# Tuning an antibody Fv against a Zoogloeaceae uracil-DNA glycosylase

The surface this antibody covers is made of short strands, a helix and the neighboring loops, where phenylalanine, leucine and methionine side chains lie among arginines and exposed backbone. It belongs to a uracil-DNA glycosylase from Zoogloeaceae, and the sequence shown may be just one domain of that protein.

Target sequence: MTNQDTAHAPDCKACAHYYITHDPTFPYGCRRLGFKTRRQPAQDVLASSGLPCMMFEPKGRRAGGRSGGG

Starting Fv: VH: EVQLVQSGAEVKKPGESLKISCKGSGYNFTGHFIGWVRQMPGKGLEWMGIIYPDSSETRYSPSFQGQVTISADKSISTAYLQWSSLKASDTAMYYCARTSLASLAIDFWGQGTLVTVSS VL: DIQMTQSPSSLSASVGDRVTITCRASQSISNDLNWYQQKPGKAPKLLIYAASSLQSGVPSRFSGSGSGTDFTLTISSLQPEDFATYYCQQTYNRPYTFGQGTKVEVK

Here is the predicted structure of the unmutated complex.
């Protein structure tokens, strides 16, 4: 993913930090960065910084698979 | 050119309120975090907290939770730090801190606002 | 809270010296570590992010290394403008704590 000719945002839906906020204005959230967003958080990270998200952590095999707990 | 311009130095007495400002320009204000960092005279840097101006979500260091309020007015690209009742121990330099969404590094700093609280 | 301990607290060096500053975290922070330079009366300036990534506009004599708990900032050949105080900061967990600083003074 990160070794291509162009940087790509990771898929937040596969990230342990991603959640749905249930706020219709800011429906997406990232617990690691501590914010809620209008579109996928990784898209905002790339748009603002020009760098892909550096905080991605893949989901475990189950909901409790994240390292270090939430 | 990215700039963070803070309000001027303040001399206050204990018990008074204060709100200092940080105006961002030259970048998309709602696309970055703004944090605040305290530096007491002759001391190191202390992370106080952070706001995402688009959603107004705010997180505080436990040391500052309930002691200050961080806010932003995105319509004028300005973040604020405020006290309801200053103490002499609040005497310090306060920096606003543009914080990267990618790395959480502070990639631009305001010039600082010196707050002096003395009886 | 994650505590960051810098070593040494101060050092004296001459122009041309190789300077090494270390930063130790109280728990693993992966590579979520930044380095800043602060000169007297000035705001800090970002040097290194993500442990080893050089910020744009920062001279290549500055480098960062390490992961986990032990991190190093190196200045390969100290210049007159490098006499300053240096801080590490972890961004693994809030609060994003700084080290206590390392003052680099002229010998």
């Amino acid at each position: 993913m990160t070794n291509q000719d162009t940087a790509h945002a990771p898929d937040c839906k596969a990230c342990a930090h991603y959640y749905i906020t249930h706020d219709p204005t800011f429906p997406y959230g990232c617990r690691r960065l501590g914010f809620k967003t209008r579109r996928q958080p990784a898209q905002d990270v790339l748009a603002s910084s020009g760098l892909p998200c550096m905080m991605f952590e893949p989901k475990g095999r189950r909901a409790g698979g994240r390292s270090g707990g939430g | 050119e990215v700039q963070l311009v803070q309000s001027g130095a303040e001399v206050k007495k204990p018990g008074e309120s204060l709100k200092i400002s940080c105006k961002g320009s030259g970048y998309n204000f709602t696309g970055h975090f703004i944090g605040w960092v305290r530096q007491m005279p002759g001391k190191g840097l202390e992370w106080m907290g952070i706001i995402y101006p688009d959603s107004s979500e705010t997180r505080y260091s436990p040391s500052f939770q309930g002691q200050v309020t961080i806010s932003a007015d995105k319509s004028i690209s300005t973040a604020y730090l405020q006290w309801s009742s200053l103490k002499a121990s609040d005497t310090a330099m306060y920096y606003c801190a543009r914080t990267s969404l990618a790395s959480l590094a502070i990639d631009f700093w305001g010039q600082g606002t010196l707050v002096t609280v003395s009886s | 809270d994650i505590q960051m301990t810098q070593s040494p607290s101060s050092l004296s060096a001459s122009v041309g010296d190789r300077v090494t500053i270390t930063c130790r975290a109280s728990q693993s922070i992966s590579n979520d570590l930044n380095w800043y330079q602060q000169k007297p009366g000035k705001a800090p300036k970002l040097l290194i992010y993500a442990a080893s990534s050089l910020q744009s506009g920062v001279p290549s004599r500055f480098s960062g290394s390490g992961s986990g708990t032990d991190f190093t900032l190196t200045i390969s050949s100290l210049q007159p403008e490098d006499f300053a105080t240096y801080y590490c900061q972890q961004t693994y967990n809030r609060p994003y704590t700084f080290g206590q600083g390392t003052k680099v003074e002229v010998k």

All structures and outcomes here come from computation, not from binding measurements. Each trial makes one substitution in the parent sequence, meaning the best design so far, and is compared with it. Numbering runs sequentially along each chain and follows no antibody scheme. Antibody residues are marked VH or VL, and unmarked numbered residues belong to the target.

## 1. VH L101I

With VH L101I, in CDR-H3, the Fv is predicted to bind far worse. VH Leu101 rests against Phe35 on a strand and Asp44 and Val45 on the helix, whereas the isoleucine variant cannot be placed reliably on the target. The two residues are isomers, but isoleucine branches right beside the backbone, so shape may matter here as much as hydrophobicity.

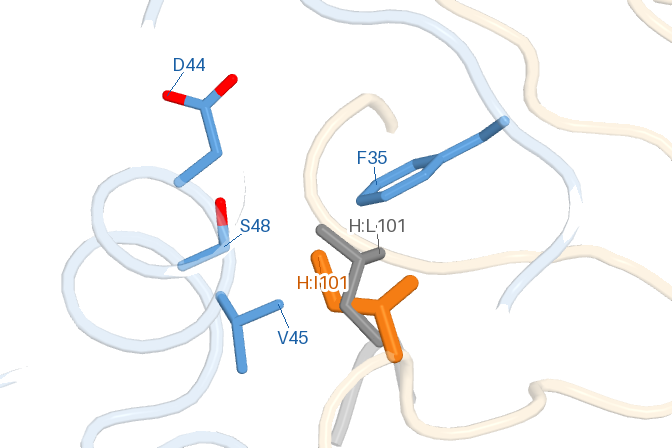
VH L101I with Phe35, Asp44, Val45 and Ser48, showing the old side chain in gray, the new one in orange and target residues in blue. In every panel, a dashed line is a polar contact in that particular model; the text follows the consensus of the predictions, so the two can differ.

## 2. VL Y92F

VL Y92F leaves predicted binding about the same. This CDR-L3 position only grazes Arg32, whether it holds tyrosine or phenylalanine. The hydroxyl that distinguishes them seems to contribute little, and the parent sequence keeps its tyrosine.

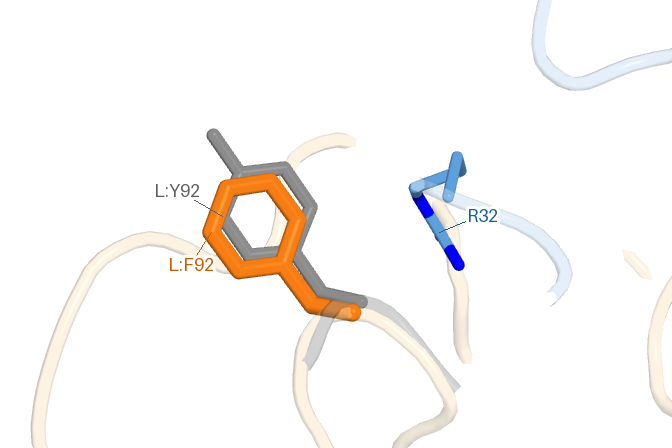
VL Y92F with Arg32 of the target.

## 3. VH L104N

The CDR-H3 substitution VH L104N is predicted to bind much worse. VH Leu104 lies against Leu33 and Met55, and with asparagine no dependable model of the complex emerges. Asparagine resembles leucine in outline but carries a polar amide on a short stem, probably a poor partner for these nonpolar side chains.

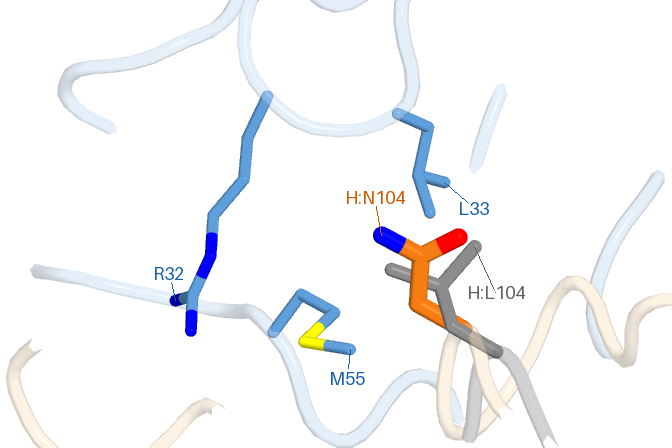
VH L104N with Arg32, Leu33 and Met55 of the target.

## 4. VL R94S

The Fv is predicted to bind worse with VL R94S. From CDR-L3, VL Arg94 hydrogen bonds to the backbone of Arg31 and Arg32, while the much shorter serine makes no consistent contact. VH Arg59 gains hydrogen bonds to the backbone of Leu33 and Gly34, which apparently do not make up the loss. An arginine can thus be useful beside a positively charged loop when its partner is the backbone.

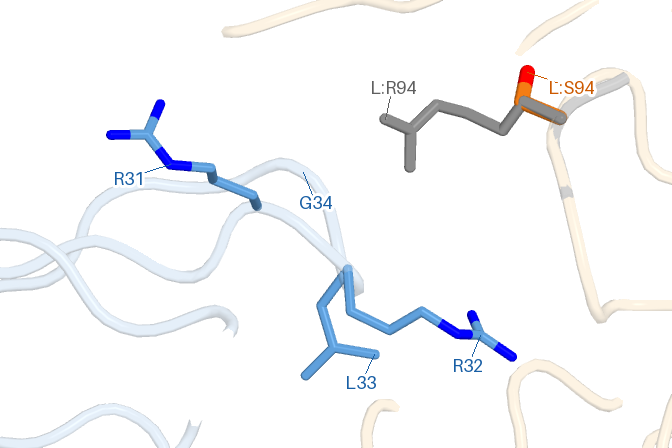
VL R94S with Arg31, Arg32, Leu33 and Gly34 of the target.

## 5. VH A102Y

VH A102Y is predicted to bind better and becomes the parent sequence. In CDR-H3, VH Ala102 touches Leu51 and forms a backbone-to-backbone hydrogen bond with Met54. Tyrosine lacks that bond in the model but spreads across Val45, Ser49, Leu51, Pro52 and Met54.

Meanwhile, VL Tyr49 loses its contacts with Leu51 and Met54, and VH His32 no longer packs against Ser48. The likely explanation for the net gain is that the ring covers a broad, mostly nonpolar patch that alanine is too small to fill.

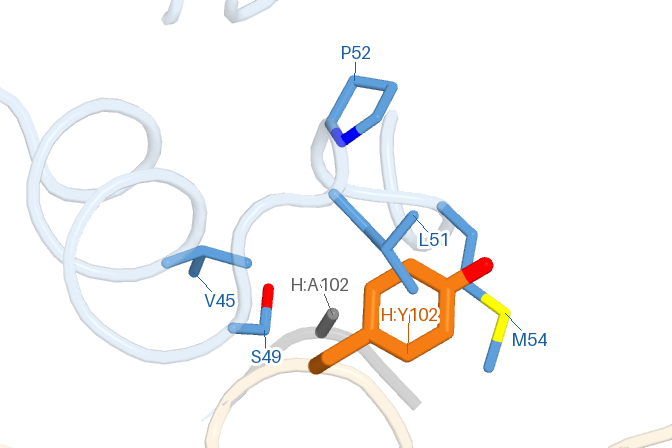
VH A102Y with Val45, Ser49, Leu51, Pro52 and Met54 of the target.

## 6. VH L104R

Predicted binding changes little with VH L104R, and leucine stays. Arginine keeps the contact with Met55 but loses Leu33 and brings its positive charge close to Arg32. Hydrogen bonds also disappear between VH Gly31 and Ser48, VL Thr91 and Arg32, and VL Arg94 and Arg31.

These losses would suggest a penalty, so the contacts do not fully explain the result. Arginine's long, flexible hydrocarbon stem may partly stand in for leucine, as the short asparagine could not.

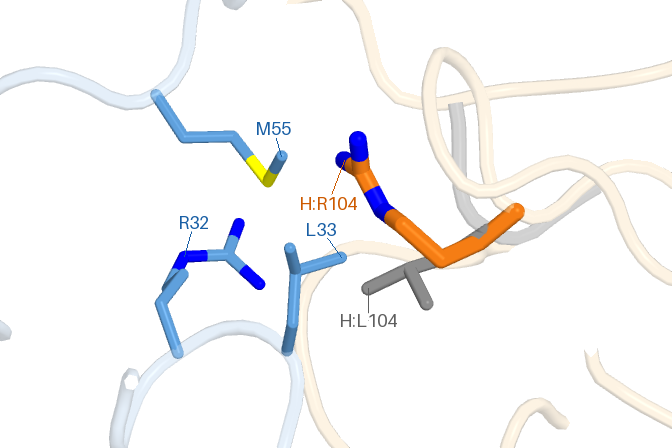
VH L104R with Arg32, Leu33 and Met55 of the target.

## 7. VH D54E

The VH D54E variant is predicted to bind about as well as the parent sequence and is not carried forward. Aspartate and glutamate at this CDR-H2 position both lean on Phe26 and form a salt bridge with Arg38. The flexible arginine can presumably meet the carboxylate at either length.

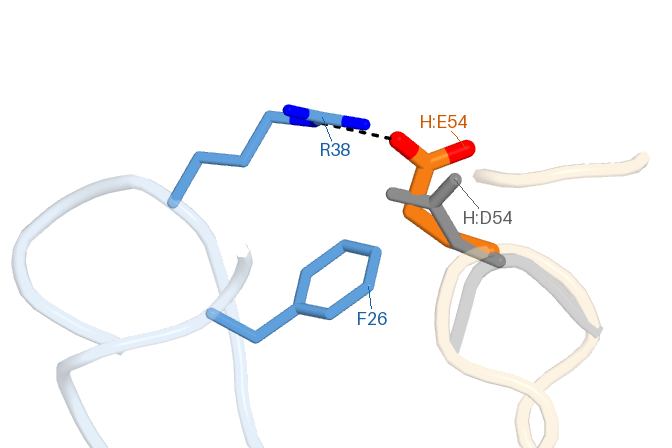
VH D54E with Phe26 and Arg38 of the target.

## 8. VH L101V

Introducing VH L101V gives a design that is predicted to bind far worse. In place of leucine's fit against Phe35, Asp44 and Val45, there is no trustworthy binding arrangement. Valine shares isoleucine's early branch and is smaller still, which supports the idea that this site needs leucine's shape and reach.

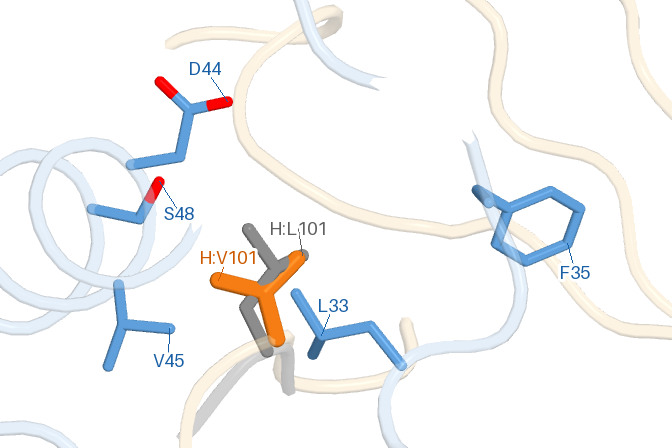
VH L101V with Leu33, Phe35, Asp44, Val45 and Ser48 of the target.

## 9. VH F33L

VH F33L, in CDR-H1, is predicted to bind worse. VH Phe33 spans the target's Leu33 and Phe35, but its replacement reaches only Phe35. The effects spread: VH Leu101 loses Phe35, VH Leu104 loses the target's Leu33, and VL Arg94 loses its hydrogen bond to Arg31.

New contacts form from VH Ile50 to Phe35, VH Asp54 to Arg38 and VH Arg59 to the Gly34 backbone, without offsetting the change. The aromatic ring may help organize the surrounding hydrophobic cluster as well as contribute to it.

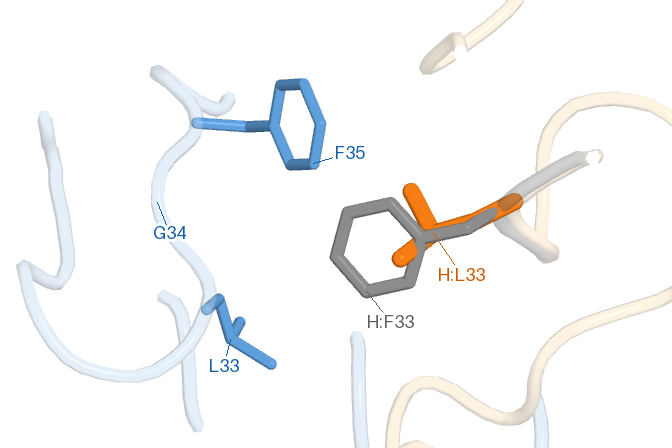
VH F33L with Leu33, Gly34 and Phe35 of the target.

## 10. VH L101E

With VH L101E, the Fv is predicted to bind much worse, and its position on the target becomes uncertain. If it sat where leucine does, glutamate would put a negative charge against the nonpolar Phe35 and Val45 and near the acidic Asp44. Both the burial of charge and the repulsion would plausibly count against it.

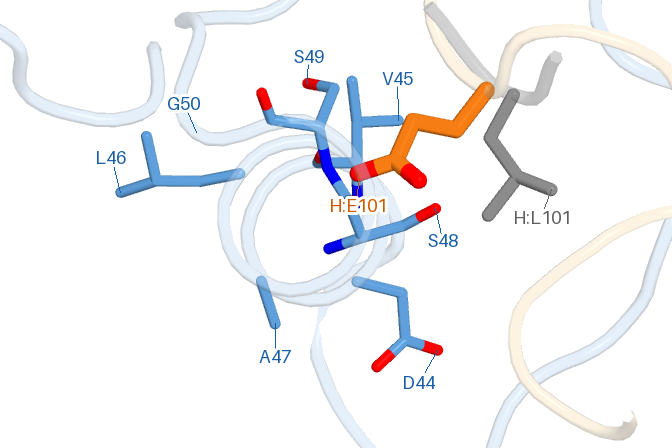
VH L101E laid onto the parent's pose, with the target stretch from Asp44 to Gly50.

## 11. VH S55W

The VH S55W variant is predicted to bind far worse. Like serine, tryptophan at this CDR-H2 position touches Phe26 and Lys36. Its neighbors give ground, however, as VH Asp54 loses Phe26 and VH Glu57 stops packing against Lys36. The bulky indole probably disturbs the way the whole loop sits on the target.

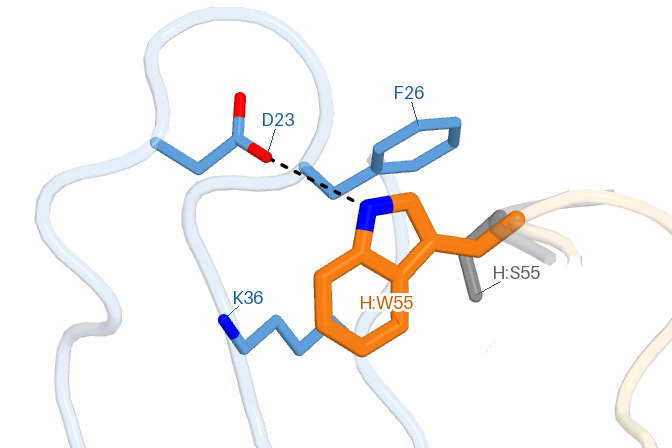
VH S55W with Asp23, Phe26 and Lys36 of the target.

## 12. VL T91V

VL T91V yields a design that is predicted to bind better, and it joins VH A102Y in the parent sequence. This CDR-L3 residue hydrogen bonds to Arg32 through its backbone both before and after, so the contacts do not account for the gain. Replacing a hydroxyl with a methyl group might improve packing within the antibody, but that is conjecture.

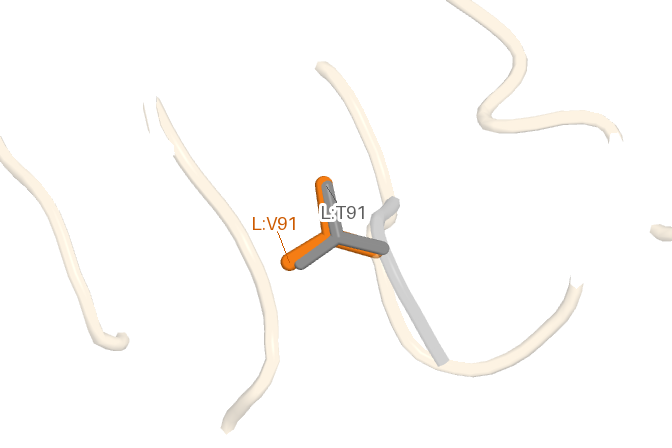
VL T91V, with no target residue close enough to be drawn.

## 13. VH E57S

The Fv is predicted to bind better with VH E57S, which is also carried forward. In CDR-H2, VH Glu57 lies against Phe35 and Lys36 and hydrogen bonds to the Lys36 backbone. Serine gives up the packing against Lys36 but keeps the rest, and neighboring VH Ser55 gains its own hydrogen bond to that backbone. Farther off, VH His32 packs against Ser48 again, while VH Gly31 loses its bond to that residue.

Glutamate beside lysine looks attractive, but the modeled pair forms no salt bridge. The smaller residue may let the loop settle more closely along the strand.

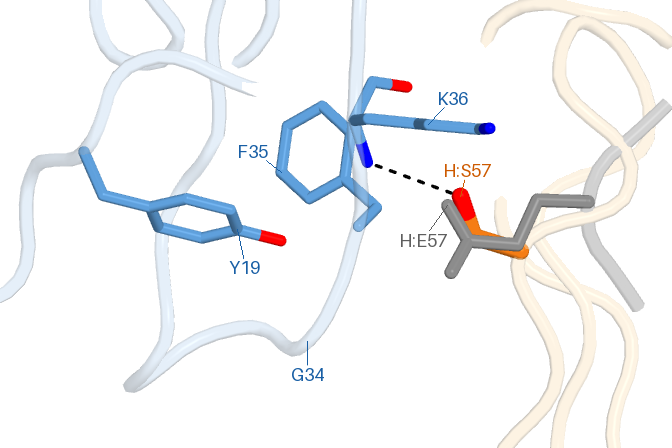
VH E57S with Tyr19, Gly34, Phe35 and Lys36 of the target.

## 14. VH S55Y

Making VH S55Y gives a variant that is predicted to bind much worse. Tyrosine keeps serine's contacts with Phe26 and Lys36, including the hydrogen bond, and adds Phe35. Next to it, though, VH Ser57 loses both Phe35 and its bond to the Lys36 backbone. Elsewhere, VH Gly31 replaces VH His32 at Ser48, and VL Ala50 picks up Met54.

As with tryptophan, a large ring seems to make its own contacts at the expense of its neighbors.

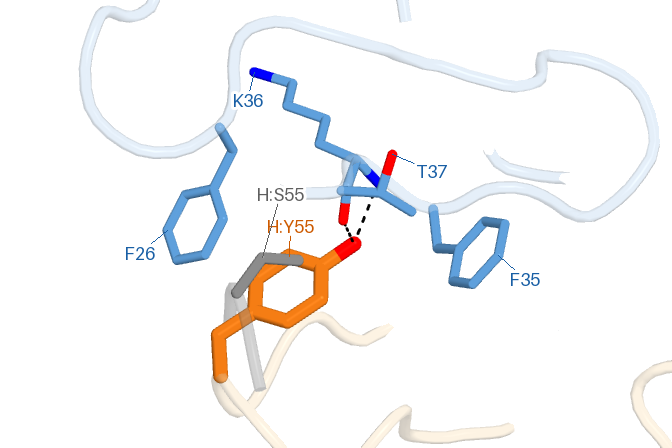
VH S55Y with Phe26, Phe35, Lys36 and Thr37 of the target.

## 15. VH L104Y

VH L104Y is predicted to bind far worse. Leucine fits against Leu33 and Met55, but the tyrosine variant yields no reliable complex to inspect. A wide, rigid ring may be too much for this space, whereas arginine can bend. The residue that helps at VH position 102 is thus disfavored only two positions along.

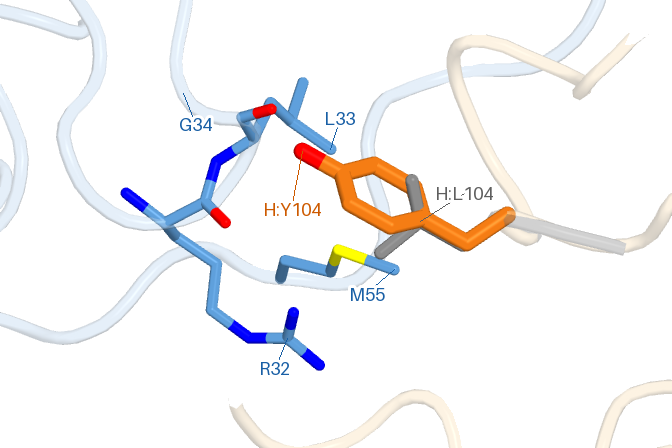
VH L104Y laid onto the parent's pose, with Arg32, Leu33, Gly34 and Met55 of the target.

## 16. VH D54E

Tried in a parent sequence that now includes VL T91V and VH E57S, VH D54E again leaves predicted binding essentially unchanged. The contact with Phe26 and the salt bridge with Arg38 both persist. Even with the nearby serine in place, the extra length offers no evident advantage, and aspartate remains.

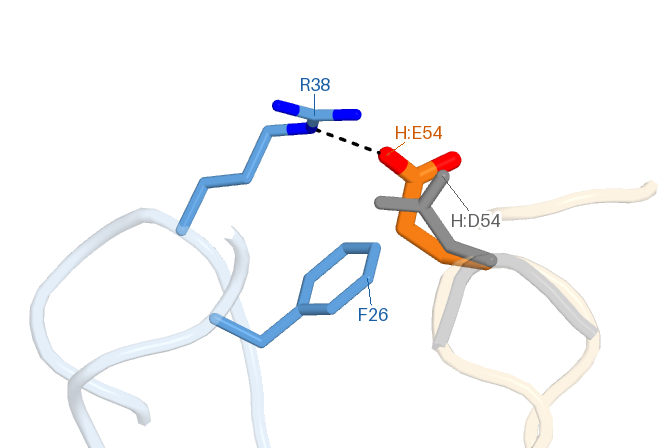
VH D54E with Phe26 and Arg38 of the target.

## 17. VH L104A

With VH L104A, the design is predicted to bind worse. Alanine loses Leu33 and only brushes Met55, although VL Arg94 gains a hydrogen bond to the Leu33 backbone. The penalty is smaller than for asparagine or tyrosine, suggesting that a gap here costs less than an ill-suited side chain.

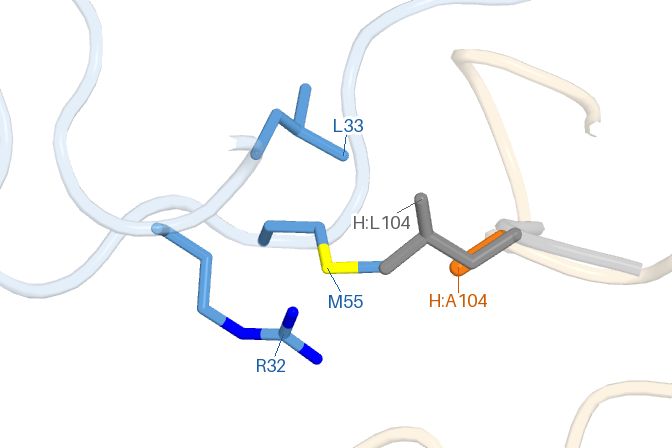
VH L104A with Arg32, Leu33 and Met55 of the target.

## 18. VH L104I

VH L104I is predicted to bind about as well as the parent sequence, which retains leucine. Isoleucine preserves the contacts with both Leu33 and Met55. This site appears to accept either branching pattern, unlike VH position 101, where the same exchange carries a large predicted penalty.

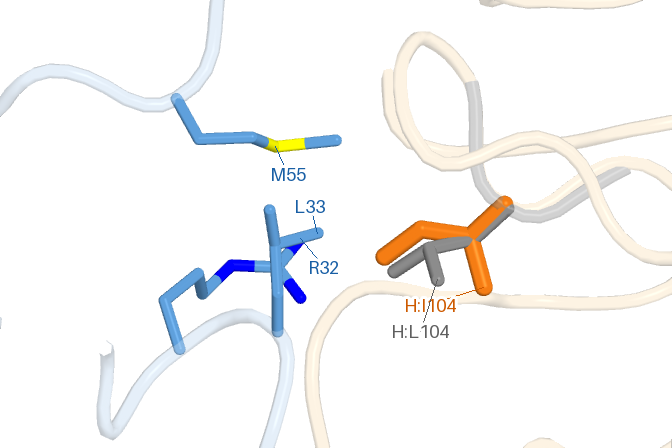
VH L104I with Arg32, Leu33 and Met55 of the target.

## The final design and what the target favors

The best design combines VH A102Y, VL T91V and VH E57S. It is predicted to bind far better than the starting Fv, and its interface is modeled with confidence.

Final Fv: VH: EVQLVQSGAEVKKPGESLKISCKGSGYNFTGHFIGWVRQMPGKGLEWMGIIYPDSSSTRYSPSFQGQVTISADKSISTAYLQWSSLKASDTAMYYCARTSLYSLAIDFWGQGTLVTVSS VL: DIQMTQSPSSLSASVGDRVTITCRASQSISNDLNWYQQKPGKAPKLLIYAASSLQSGVPSRFSGSGSGTDFTLTISSLQPEDFATYYCQQVYNRPYTFGQGTKVEVK

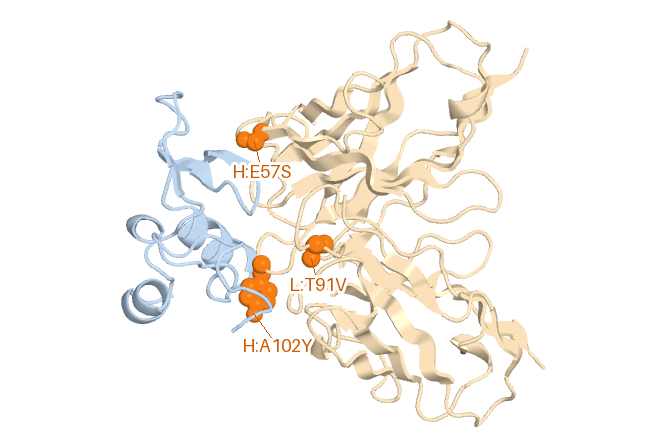
The whole final complex, with the target in pale blue, the Fv in pale orange and side chains that differ from the start as orange spheres.

The predictions favor a closely fitted hydrophobic center. VH Leu101 sits against Phe35, Asp44 and Val45, and VH Phe33 spans the target's Leu33 and Phe35. VH position 104 suits leucine or isoleucine against Leu33 and Met55, with arginine tolerated. VH position 102 has room for a tyrosine across Val45, Ser49, Leu51, Pro52 and Met54.

Around this center, the predictions favor polar groups that meet the target's backbone: serines at VH positions 55 and 57 beside Lys36, and the long VL Arg94 reaching Arg31 and Arg32. Either acidic residue at VH position 54 can pair with Arg38. Valine is preferred to threonine at VL position 91, for reasons the contacts leave open.

The changes to avoid, according to the predictions, are early branching or negative charge at VH position 101, large aromatic rings at VH position 55, and asparagine, tyrosine or alanine at VH position 104. They also argue against trading VH Phe33 or VL Arg94 for a smaller side chain that cannot reach the same partners.